Interviewer: The target is a PTS EIIB type-3 domain-containing protein from Bacillota.

Target sequence: MKILILCATGTSSNIVVESVKKAVGDLNIKIAAKGIEEIEDNVESCDLILLGPQIKYKLETVQKVVEDKNIPVGIIDSMDYGLCRGEEILNKAIQLISLFKGE

Starting minibinder: SEQRPRRRAADLAARVEAEGIDEDEALALFWALYDQFIQEGIDGAPDPPSADEKIEIHRAVFRAMRPGFEEMMRIVAAQQ

All structures here, and all verdicts on whether a swap helps, hurts or leaves binding alone, are computed rather than measured.

What happens with Leu27Ile and Lys54Val in the binder?

Designer: Computed binding is about unchanged, so the starting design remains the incumbent, our best so far. On the binder's second helix, Leu27 rests against target Lys56, whereas isoleucine only grazes that area. On the third helix, valine keeps Lys54's contact with target Ile15, suggesting that a nonpolar surface is enough there.

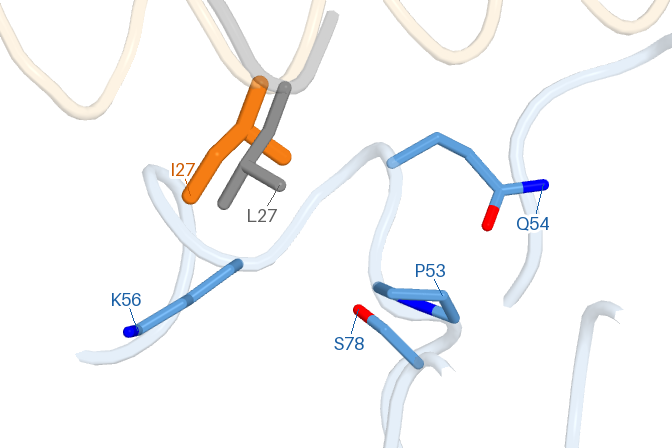
Leu27Ile beside target Pro53, Gln54 and Lys56, with the old side chain gray, the new one orange and target residues blue. In every panel, a dashed line is a polar contact in that particular model; the text counts only contacts that most of the models share.

Interviewer: What about Trp31Leu with Arg59Leu?

Designer: That variant is predicted to bind far more weakly. Trp31, on the second helix, spans target Pro53, Gln54, Ser78, Tyr81 and Gly82, and the smaller leucine misses Ser78 and Gly82. On the third helix, Leu59 still touches target Leu83 but cannot supply arginine's hydrogen bonds to the backbone of Leu83 and Cys84. Either swap could be responsible.

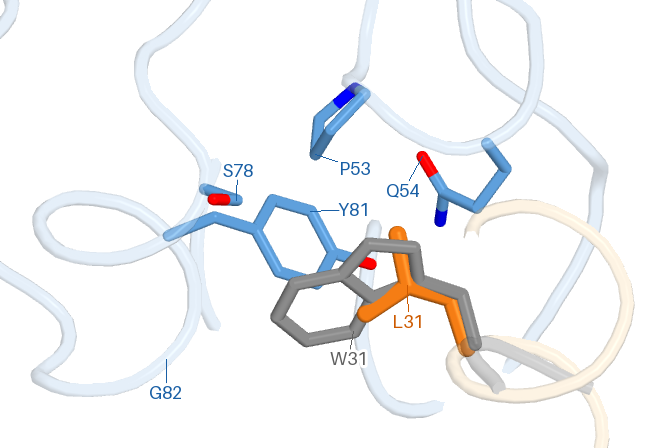
Trp31Leu among target Pro53, Gln54, Ser78, Tyr81 and Gly82.

Interviewer: How does Glu23Tyr fare?

Designer: Computed binding goes down. Glu23, on the binder's second helix, forms a salt bridge with target Lys56. Tyrosine lies against that lysine and hydrogen-bonds to it, but a neutral hydroxyl is probably a poorer partner for its positive charge.

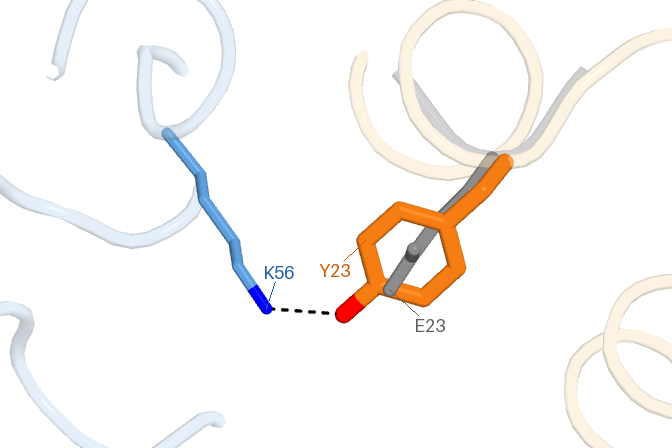
Glu23Tyr next to target Lys56.

Interviewer: And His58Ala, on the third helix?

Designer: It brings a large predicted loss. The histidine nestles among target Ser12, Ile15, Val16, Gly82 and Cys84 and hydrogen-bonds to the Gly82 backbone. Alanine reaches only Ile15. The likely cost is losing a ring that both fills this space and offers a polar group to the backbone.

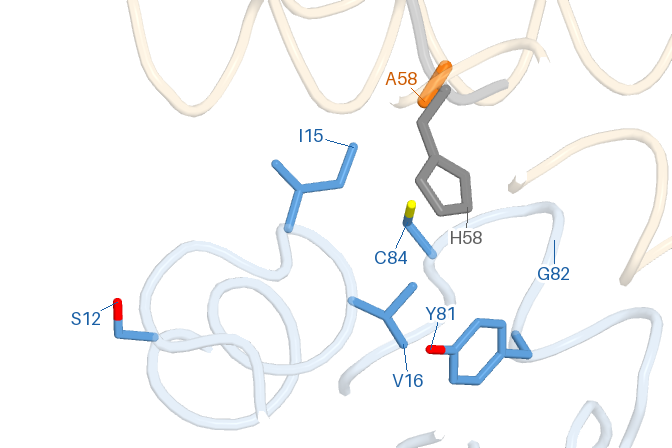
His58Ala among target Ser12, Ile15, Val16, Gly82 and Cys84.

Interviewer: What do Asp35Asn and Arg59Gly do together?

Designer: They are predicted to impair binding severely. Asp35, on the second helix, hydrogen-bonds to target Thr11 and Ser12, while asparagine finds no lasting contact. Glycine gives up Arg59's bonds to the target backbone and may also loosen the binder's helix. This variant cannot separate those effects.

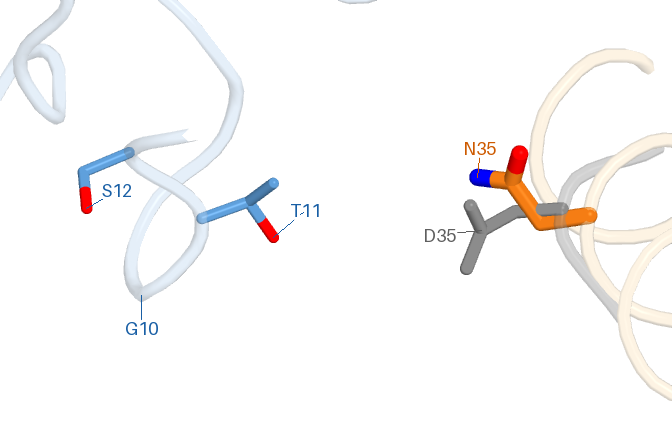
Asp35Asn near target Gly10, Thr11 and Ser12.

Interviewer: How about Leu27Thr with Trp31Val?

Designer: Computed binding drops sharply. Both new side chains touch only target Gln54, giving up leucine's contact with Lys56 and most of the surface tryptophan covers. These short, branched residues are plausibly too small for the patch, and both are also less suited to a helix.

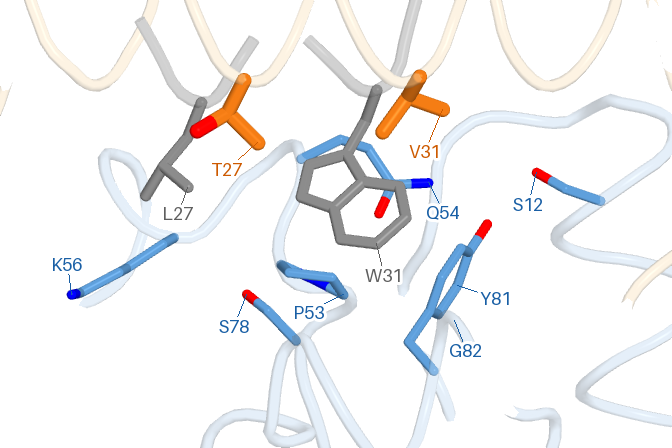
Trp31Val and Leu27Thr with target Pro53, Gln54, Lys56, Ser78 and Tyr81.

Interviewer: What comes of Tyr34Thr with Phe62Gln?

Designer: The pair is predicted to bind much more weakly. Tyr34 reaches from the second helix to hydrogen-bond with the backbone of target Gly82, and threonine makes no persistent contact. Phe62, on the third helix, covers target Met79, Gly82 and Leu83, while glutamine keeps just Gly82. Both the lost bond and the lost hydrophobic cover may matter.

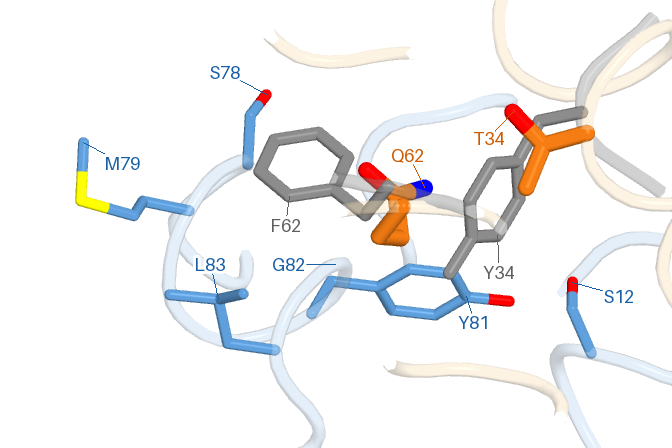
Phe62Gln and Tyr34Thr with target Ser12, Met79, Gly82 and Leu83.

Interviewer: And Phe62Thr with Phe69Gln?

Designer: This is another large predicted loss. Thr62 retains phenylalanine's target neighbours and even adds a hydrogen bond to the Gly82 backbone. Further along the third helix, Phe69 leans on target Ser78 and Met79, whereas glutamine only brushes Ser78. The binder's Glu23 salt bridge also disappears. My inference is that these polar replacements bury the surface around Met79 less well than the rings do.

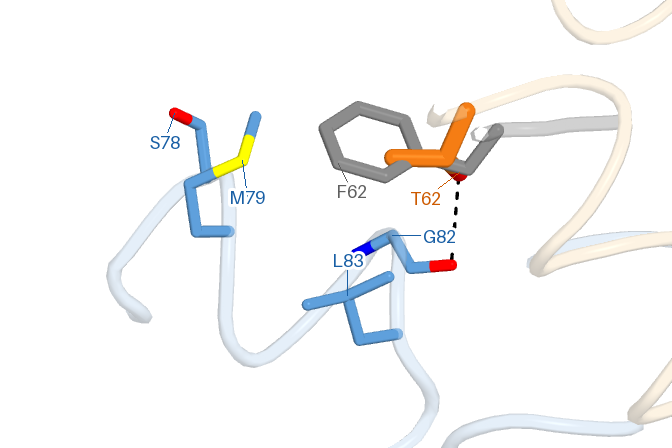
Phe62Thr beside target Ser78, Met79, Gly82 and Leu83.

Interviewer: What does His58Glu do?

Designer: It is predicted to impair binding greatly. Glutamate touches target Asn14 and hydrogen-bonds to the Ile15 backbone, leaving histidine's contacts with Val16, Gly82 and Cys84 behind. Taken with alanine, this suggests that the site needs the ring's shape, and that hydrogen bonding alone is insufficient.

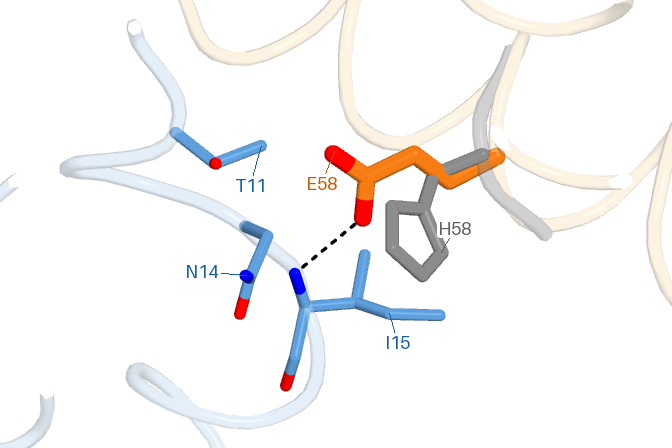
His58Glu near target Thr11, Asn14 and Ile15, with the old binder laid onto the new pose.

Interviewer: How does Asp35Met with Phe62Ile turn out?

Designer: Computed binding falls a long way. The variant has no reliable placement on the target, so contacts cannot explain the result. It removes Asp35's hydrogen-bonding group and Phe62's flat ring, and I cannot say which matters more.

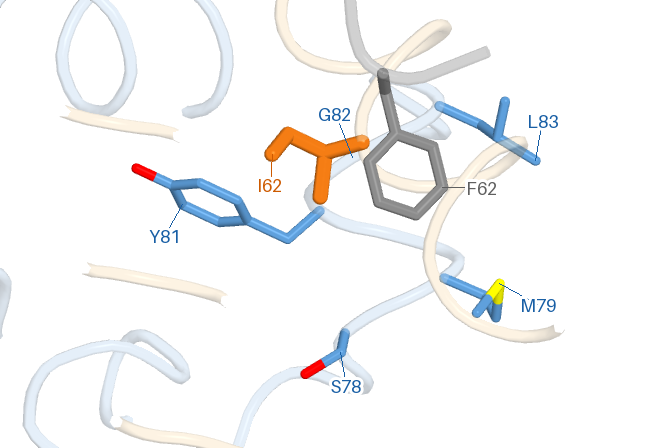
Phe62Ile near target Met79, Gly82 and Leu83, with the variant laid onto the earlier design's pose.

Interviewer: What about Phe62Ser alone?

Designer: That variant is predicted to bind far more weakly. Serine hydrogen-bonds to the backbone of target Gly82 but abandons Met79 and Leu83, and binder Arg59 loses its bond to target Cys84. This isolates position 62, where a new hydrogen bond apparently cannot repay the loss of a broad nonpolar face.

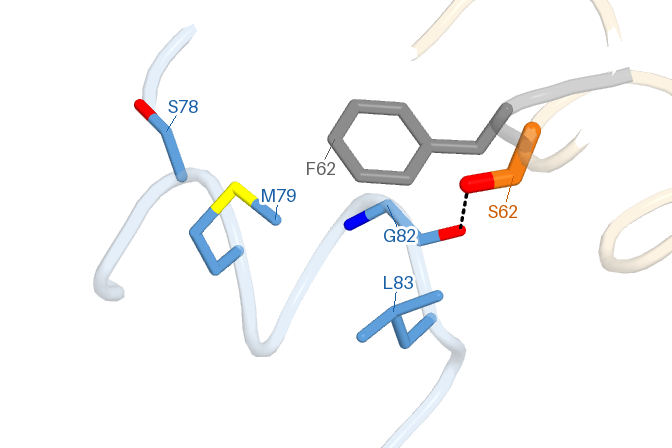
Phe62Ser beside target Ser78, Met79, Gly82 and Leu83.

Interviewer: And Trp31Phe with Asp35Lys?

Designer: This variant is predicted to bind more tightly and becomes the incumbent, so both swaps carry forward. Phenylalanine keeps target Pro53, Gln54, Ser78 and Tyr81, releasing only Gly82, so a smaller aromatic ring seems sufficient. Lys35 has no stable partner, and binder Ile38 and Gln39 let go of target Thr11. Meanwhile, binder Ile55 picks up target Ile15, and binder Glu70 meets target Met79. The Thr11 contacts thus appear dispensable here, but the gain has no clear explanation, and neither swap can take sole credit.

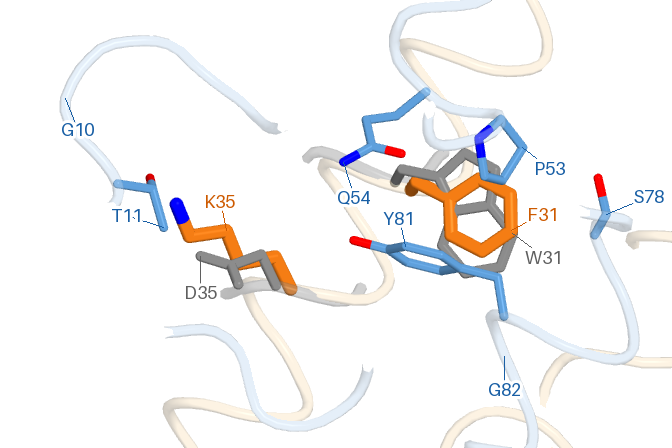
Trp31Phe and Asp35Lys with target Gly10, Thr11, Pro53, Gln54, Ser78 and Tyr81.

Interviewer: What does Tyr34Gln do to that design?

Designer: Computed binding goes up, and Gln34 joins the incumbent. Glutamine preserves the hydrogen bond to the backbone of target Gly82 without pressing a ring against it. Compared with the previous incumbent, binder His58 gains a bond to that same backbone and contact with target Val16, while binder Ile55 trades target Ile15 for Ser19. A slimmer, flexible donor may let its neighbours settle better, although some contacts elsewhere are lost.

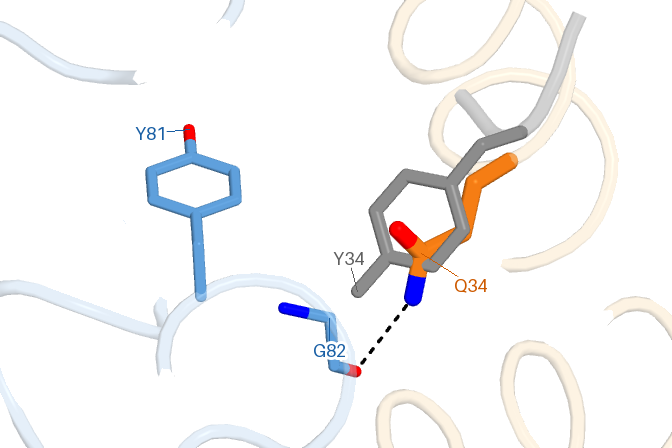
Tyr34Gln next to target Tyr81 and Gly82.

Interviewer: How about Glu23Asp with Arg66Glu?

Designer: Predicted binding holds roughly level, so neither swap is kept. Aspartate maintains the salt bridge to target Lys56 despite its shorter reach. On the third helix, Glu66 lies against target Met79 just as arginine does, which suggests that this contact depends on the side chain's carbon stem more than its charge.

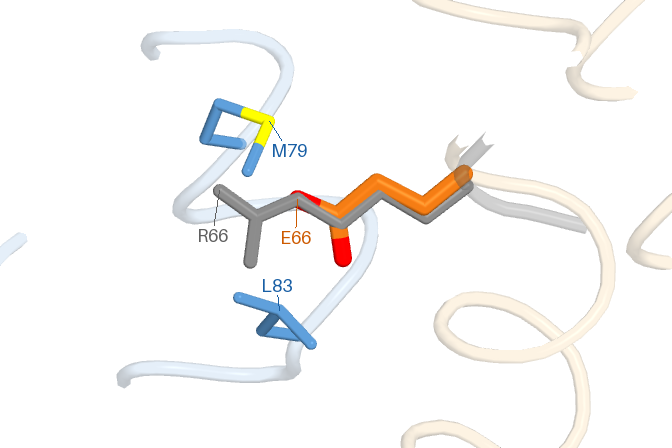
Arg66Glu beside target Met79 and Leu83.

Interviewer: What happens with Ala28Gln and Ile55Met?

Designer: They give a large predicted loss. Position 28, on the second helix, only skims the target with either residue. Ile55, on the third, sits against target Ser19 and Cys84, whereas methionine meets Asn14, Ile15 and Glu18. The binder shifts, losing its Glu23 salt bridge, its Gln34 hydrogen bond and the contact between its Asp24 and target Tyr57. That displacement may account for the loss.

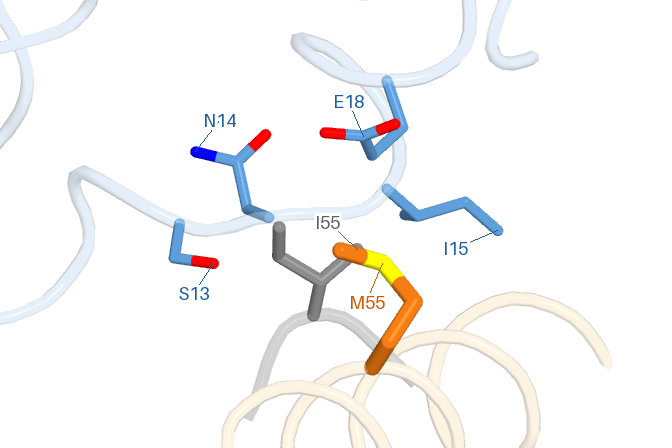
Ile55Met near target Asn14, Ile15 and Glu18, with the old binder laid onto the new pose.

Interviewer: And Ile55Met by itself?

Designer: It too is predicted to bind much more weakly, so the loss does not require Ala28Gln. Methionine again leaves target Ser19 and Cys84, this time for Ser13, Asn14, Ile15 and Glu18, and the binder docks differently. Both side chains are hydrophobic, so isoleucine's compact, branched shape is probably what suits the site.

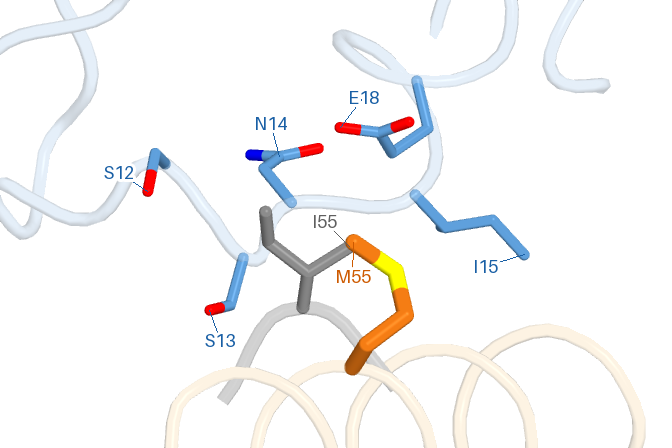
Ile55Met with target Ser13, Asn14, Ile15 and Glu18, the old binder overlaid on the new pose.

Interviewer: What does Phe62Glu do?

Designer: Computed binding goes down steeply, and the incumbent stays. No dependable bound arrangement emerges, so there are no new contacts to interpret. A charge would presumably be costly to bury where phenylalanine covers target Met79 and Leu83.

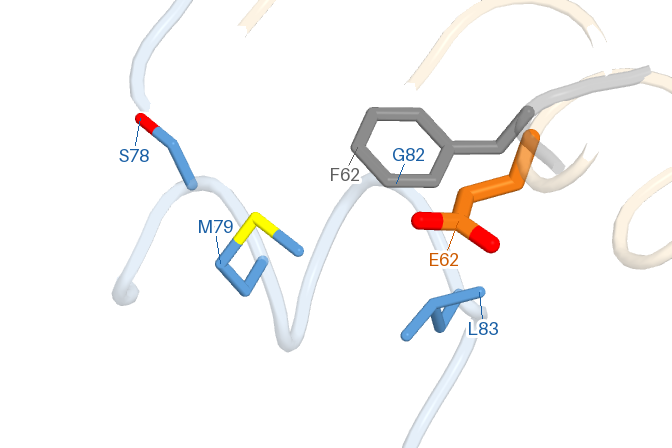
Phe62Glu near target Met79, Gly82 and Leu83, with the variant laid onto the earlier design's pose.

Interviewer: Which design ranks best overall?

Designer: The one carrying Trp31Phe, Tyr34Gln and Asp35Lys. It is predicted to bind far more tightly than the start, and its interface is modelled with confidence.

Its sequence: SEQRPRRRAADLAARVEAEGIDEDEALALFFALQKQFIQEGIDGAPDPPSADEKIEIHRAVFRAMRPGFEEMMRIVAAQQ

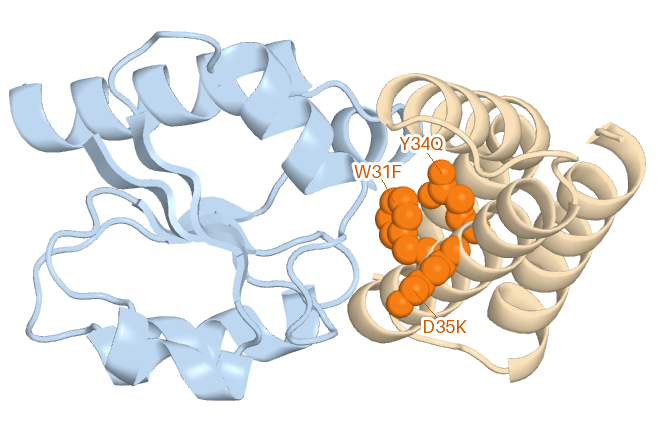
The whole final complex, with the target pale blue, the binder pale orange and side chains that differ from the start as orange spheres.

Interviewer: So what does this target want from a binder?

Designer: The predictions favor nonpolar cover around target Met79 and Leu83, combined with hydrogen bonds to the backbone from Gly82 to Cys84. On the binder's third helix, the clearest preferences are for branched Ile55, the polar ring of His58 and aromatic Phe62. Arg59's backbone bonds and Phe69's ring also look useful, though that evidence comes only from paired swaps.

On the second helix, they favor an acid at 23 facing target Lys56, an aromatic ring at 31 against target Pro53 and Tyr81, and glutamine at 34 bonding to target Gly82. Binder positions 54 and 66 seem more tolerant, and 35 need not touch the target at all. The changes to avoid, by these predictions, are small or charged residues at 58 and 62, methionine at 55, and trading the salt bridge at 23 for a neutral contact.